# Antibody recognition of a Haloferax MarR family regulator

The surface covered by this antibody Fv spanned loops, helices and strands of a MarR family transcriptional regulator from Haloferax, and mixed aromatic side chains with charged groups and exposed backbone.

Target sequence: MTPEQGGHTPLSPRAKQAFEHLQPIIDEYESGMPVTDARQQLQSADQDPDAVDELLNKGYLYEVEGRVYVT

Starting Fv: VH: QVQLQQSGPRLVRPSQTLSLTCAISGDSIDSNFSAWSWIRQSPSRGLEWLGRTLPRLEWTNDYAVSVKSRITVNPDTSRNQFTLQLNSVTPEDTALYYCARLVLDGNRFGMSFDYWGQGTLVTVSS VL: QSALTQPASVSGSPGQSITISCTGTSSDAGRSAFVSWYQQHPDKAPKVLLYEATKRPSGVSSRFSGSKSGNTASLTISGLQAEDQADYHCSSFAGGGRWVFGGGTKLTVL

All structures were computational predictions, and all outcomes were calculated from their interfaces rather than measured. Antibody residues carry H: (heavy) or L: (light) and are numbered sequentially along each chain; target residues have no prefix. Each variant was built on, and compared with, the best design so far, called the working design.

## H:glycine 110 to arginine and H:methionine 111 to proline

In CDR-H3, H:Gly110 grazed Tyr62 and H:Met111 rested against it. The variant scored about level with the starting design, which was retained. Neither new residue held a steady contact, but the pose shifted and H:Leu57 reached Phe19 and Tyr60, perhaps compensating.

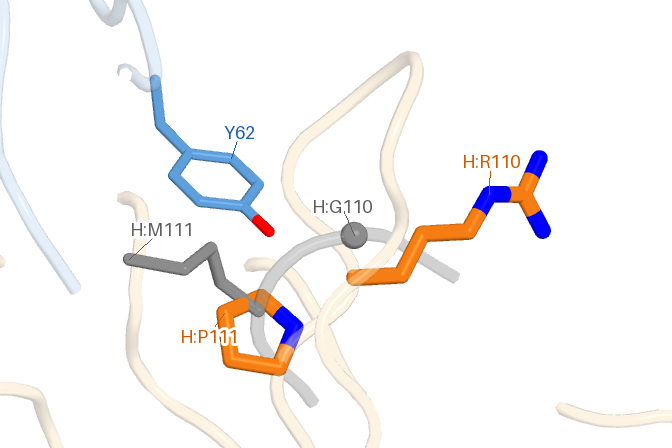
H:glycine 110 to arginine and H:methionine 111 to proline beside Tyr62, with old side chains gray, new ones orange and target residues blue. The close-ups each come from a single predicted structure, whose polar contacts are dashed; the text counts only contacts that most of the models share.

## H:leucine 57 to tyrosine

H:Leu57, in CDR-H2, lay against Leu11 and Lys16. Tyrosine left predicted binding essentially unchanged and was not kept. The ring touched only Lys16, suggesting that the Leu11 contact was dispensable.

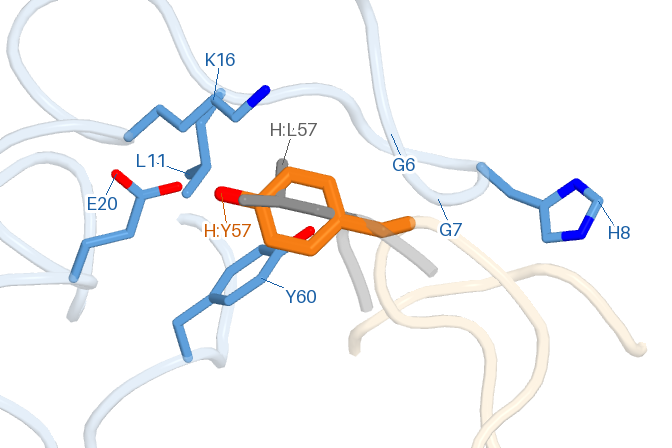
H:leucine 57 to tyrosine, with Leu11, Lys16, Glu20 and Tyr60.

## H:leucine 104 to histidine

H:Leu104 of CDR-H3 leaned on Thr71. Histidine was predicted to improve binding and entered the working design. It preserved that packing and added a hydrogen bond to the Gly59 backbone, which a leucine side chain cannot form. This probably helped, as may new bonds from H:Asn32 to His8 and the Thr9 backbone.

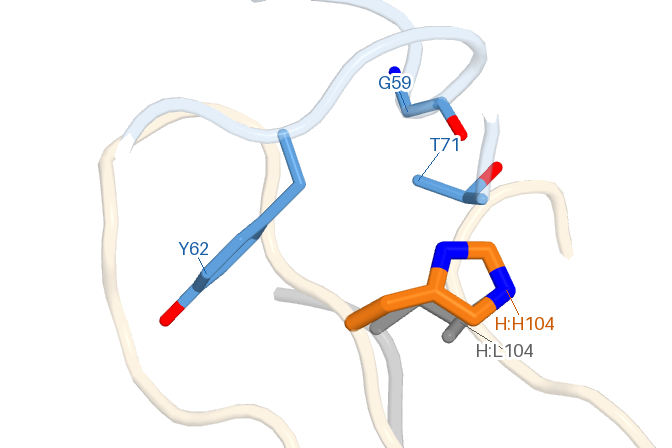
H:leucine 104 to histidine among Gly59, Tyr62 and Thr71.

## H:arginine 56 to glutamine and H:histidine 104 to glutamate

H:Arg56 of CDR-H2 lay against Phe19 and Tyr60 and hydrogen-bonded to the Thr71 backbone, while H:His104 engaged Gly59 and Thr71. The variant scored far below the working design. It could not be placed reliably, leaving its contacts unknown. Removing a positive charge and adding a negative one near the target's C-terminus may have been unfavorable.

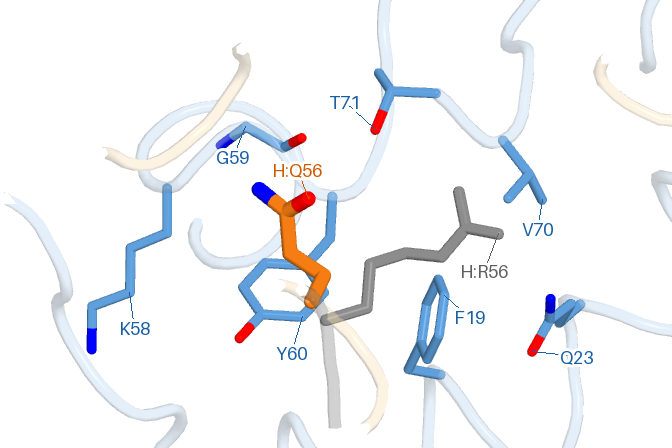
H:arginine 56 to glutamine, overlaid on the working design's pose, with Phe19, Tyr60 and Thr71.

## H:arginine 56 to leucine and L:phenylalanine 93 to leucine

H:Arg56 spanned Phe19, Tyr60 and Thr71, and L:Phe93 of CDR-L3 met Tyr69. This variant was expected to be a much weaker binder. L:Leu93 still reached Tyr69, but H:Leu56 kept only Phe19, and L:Glu52 lost its hydrogen bond to Tyr62. Leucine offers neither arginine's polar tip nor phenylalanine's flat face, and either absence could have mattered.

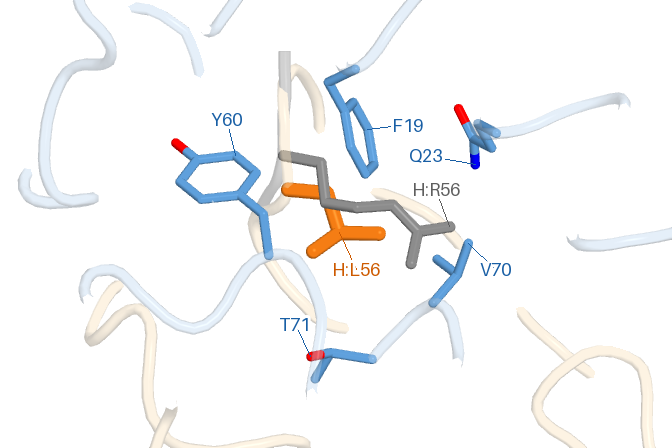
H:arginine 56 to leucine near Phe19, Tyr60 and Thr71.

## H:histidine 104 to methionine

H:His104 bonded to the Gly59 backbone and touched Thr71. Methionine was predicted to impair binding. Of those contacts it kept only Thr71, and in the shifted pose H:Asn32 parted from His8. As with leucine, packing alone seemed a poor replacement for packing with a hydrogen bond.

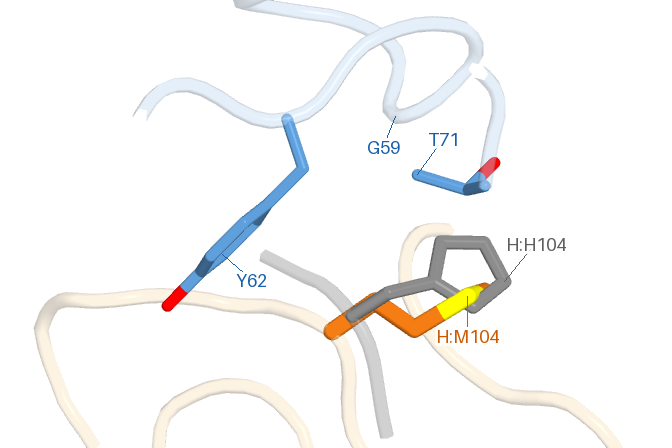
H:histidine 104 to methionine, with Gly59, Tyr62 and Thr71.

## L:serine 27 to arginine

L:Ser27 of CDR-L1 only brushed Glu30. The arginine variant scored about the same and was set aside. Despite its complementary charge, arginine found no lasting partner, which probably explained the indifference.

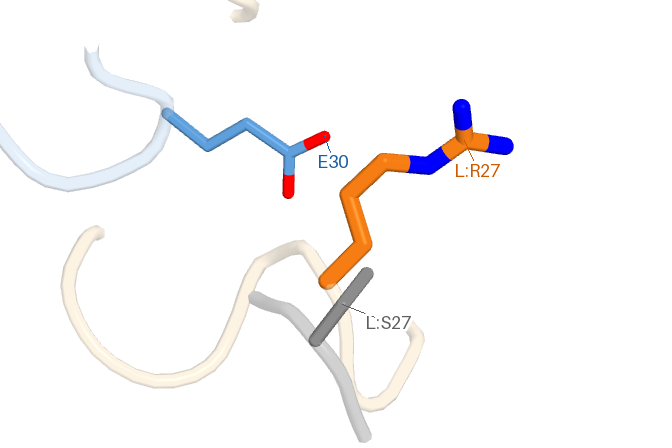
L:serine 27 to arginine near Glu30.

## H:serine 31 to alanine and L:phenylalanine 93 to glycine

H:Ser31 of CDR-H1 skimmed Gly7, while L:Phe93 pressed against Tyr69. Together the substitutions were predicted to impair binding severely. Alanine had no stable contact, glycine merely grazed Tyr62, and H:Asp30 and H:Asn32 let go of His8. Losing the ring against Tyr69 was a plausible cause, though it was not tested alone.

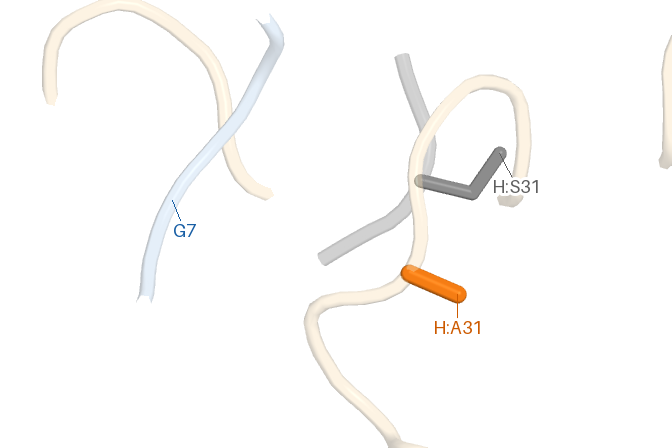
H:serine 31 to alanine beside Gly7.

## H:phenylalanine 109 to proline and L:phenylalanine 34 to leucine

H:Phe109 of CDR-H3 scarcely reached Tyr62, whereas L:Phe34 of CDR-L1 sat against Tyr62, Val64 and Tyr69. The variant scored above the working design and replaced it. Leucine kept all three partners, and proline had no steady one. Elsewhere, the H:Arg56 backbone bonded to Tyr60, H:His104 settled against Gly59, and L:Glu52 reached Val64. A smaller side chain, a stiffer loop or both may have allowed closer seating.

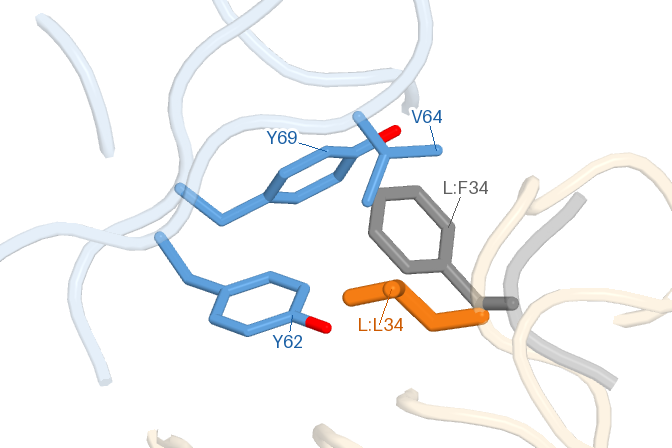
L:phenylalanine 34 to leucine among Tyr62, Val64 and Tyr69.

## H:methionine 111 to alanine

H:Met111 rested on Tyr62. The alanine variant was expected to be a weaker binder. It still touched Tyr62, but H:Arg56 lost its bonds to Tyr60 and Thr71, and H:Phe33 left Asn57. The cost may have been indirect, since replacing methionine with proline had been tolerated alongside H:Arg110.

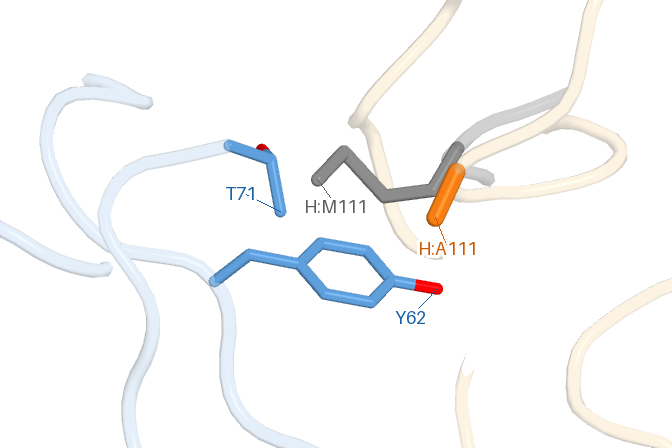
H:methionine 111 to alanine, with Tyr62 and Thr71.

## H:aspartate 30 to serine and L:glutamate 52 to phenylalanine

H:Asp30 of CDR-H1 touched His8, while L:Glu52 of CDR-L2 hydrogen-bonded to Tyr62 and lay against it and Val64. The pair scored far below the working design. Serine bonded to the Gly6 backbone and touched Gly7. Phenylalanine preserved glutamate's packing without its hydrogen bond, and H:His104 lost its bond to Gly59. Tyr62 may favor a polar partner here, although the substitutions were not separated.

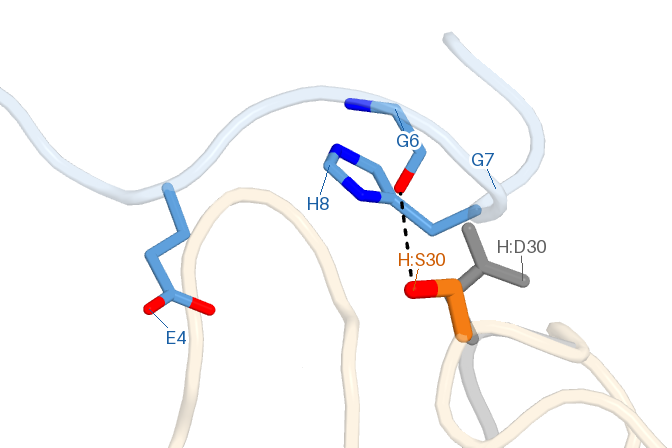
H:aspartate 30 to serine near Gly6, Gly7 and His8.

## H:proline 55 to leucine and H:glycine 106 to alanine

H:Pro55 of CDR-H2 had no consistent contact by this stage, and H:Gly106 of CDR-H3 brushed Tyr62. The substitutions were predicted to improve binding, and both joined the working design. Leucine packed against His8, alanine remained marginal, and L:Arg31 gained a salt bridge to Glu30. Leucine's longer reach was a plausible contributor, but alanine might also have steadied its loop.

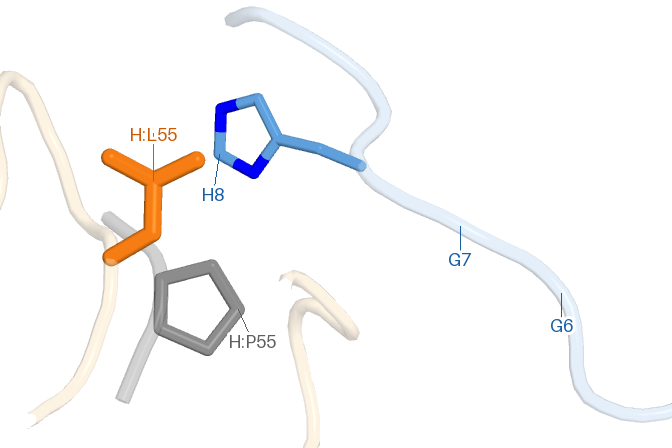
H:proline 55 to leucine, with Gly6, Gly7 and His8.

## H:serine 28 to asparagine and H:glycine 110 to isoleucine

H:Ser28 of CDR-H1 lightly touched Gly6 and Gly7, as H:Gly110 did Tyr62. The resulting variant was expected to be a far weaker binder. Asparagine rested on Gly6, isoleucine hardly engaged Tyr62, and the L:Arg31 salt bridge disappeared. These modest changes did not explain so large a decline.

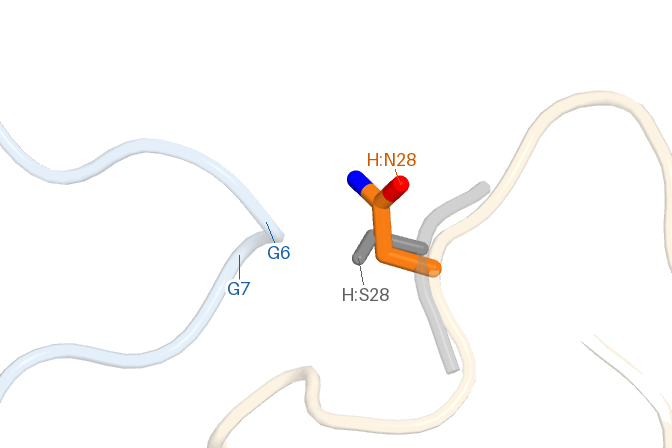
H:serine 28 to asparagine beside Gly6 and Gly7.

## H:glycine 26 to methionine and H:leucine 57 to glycine

H:Gly26 of CDR-H1 had no regular partner, while H:Leu57 now lay along Lys16, Phe19 and Glu20. This variant scored below the working design. Methionine found no partner either, and H:Gly57 made a backbone hydrogen bond to Tyr60 as H:Arg56 lost its own. The missing side chain against the helix was a likely cost.

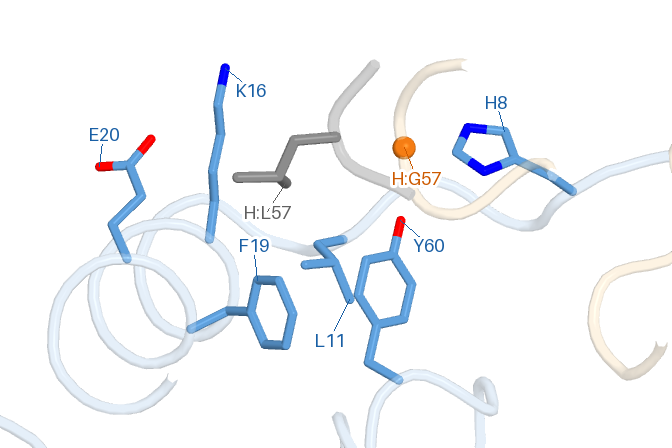
H:leucine 57 to glycine, with Lys16, Phe19, Glu20 and Tyr60.

## H:aspartate 105 to leucine and L:aspartate 28 to asparagine

H:Asp105 of CDR-H3 grazed Tyr62, and L:Asp28 of CDR-L1 sat near the similarly charged Glu30. Predicted binding hardly moved, so the working design stood. Leucine met Thr2 and Pro3, H:Arg101 paired with Glu4, and asparagine removed the like charge. Loss of the L:Arg31 salt bridge may have offset these gains.

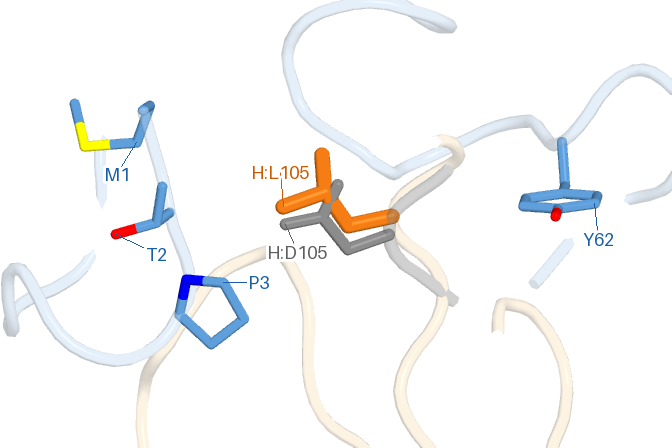
H:aspartate 105 to leucine near Thr2, Pro3 and Tyr62.

## H:methionine 111 to proline and L:phenylalanine 93 to leucine

H:Met111 contacted Tyr62, and L:Phe93 contacted Tyr69. The combination was predicted to impair binding. Both contacts survived and new hydrogen bonds formed to Tyr62 and Thr71, but H:Arg56 lost its bond to the Thr71 backbone. Leucine may have matched Tyr69 less well than a ring did, though proline's share was unknown.

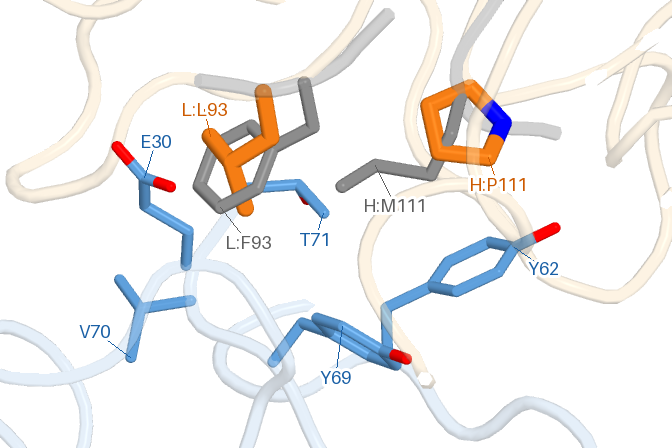
L:phenylalanine 93 to leucine and H:methionine 111 to proline, with Tyr62, Tyr69 and Thr71.

## The resulting design

The best design scored far above the start, with a confidently predicted interface. It carried H:proline 55 to leucine, H:leucine 104 to histidine, H:glycine 106 to alanine, H:phenylalanine 109 to proline and L:phenylalanine 34 to leucine.

Final Fv: VH: QVQLQQSGPRLVRPSQTLSLTCAISGDSIDSNFSAWSWIRQSPSRGLEWLGRTLLRLEWTNDYAVSVKSRITVNPDTSRNQFTLQLNSVTPEDTALYYCARLVHDANRPGMSFDYWGQGTLVTVSS VL: QSALTQPASVSGSPGQSITISCTGTSSDAGRSALVSWYQQHPDKAPKVLLYEATKRPSGVSSRFSGSKSGNTASLTISGLQAEDQADYHCSSFAGGGRWVFGGGTKLTVL

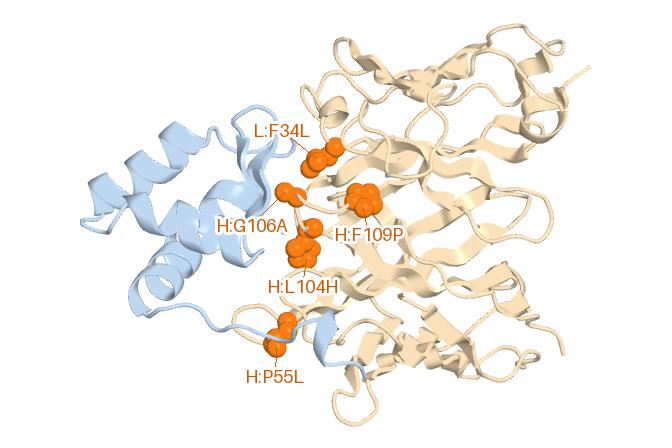
The final complex, with the target pale blue, the antibody pale orange and side chains differing from the start as orange spheres.

## What this target asked of a binder

Around Gly59, Tyr60 and Thr71, the predictions favored side chains that both packed and hydrogen-bonded to backbone. H:His104 was the clearest case, outscoring leucine and methionine in single substitutions, and H:Arg56 played a similar structural role.

On the strands bearing Tyr62, Val64 and Tyr69, they favored hydrophobic cover from L:Leu34, H:Met111 and aromatic L:Phe93, with L:Glu52 as a polar partner for Tyr62. Leucines at H:55 and H:57 covered His8 and the helix around Phe19. H:Asn32, H:Phe33 and the salt bridges from L:Arg31 to Glu30 and L:Lys68 to Glu65 also lined the interface, but these residues were never varied.

The predictions argued against purely hydrophobic residues at H:104 and alanine at H:111. With less certainty, because the evidence came from paired substitutions, they also discouraged replacing H:Arg56 or L:Glu52, shrinking L:Phe93 or H:Leu57, and combining H:Asn28 with H:Ile110.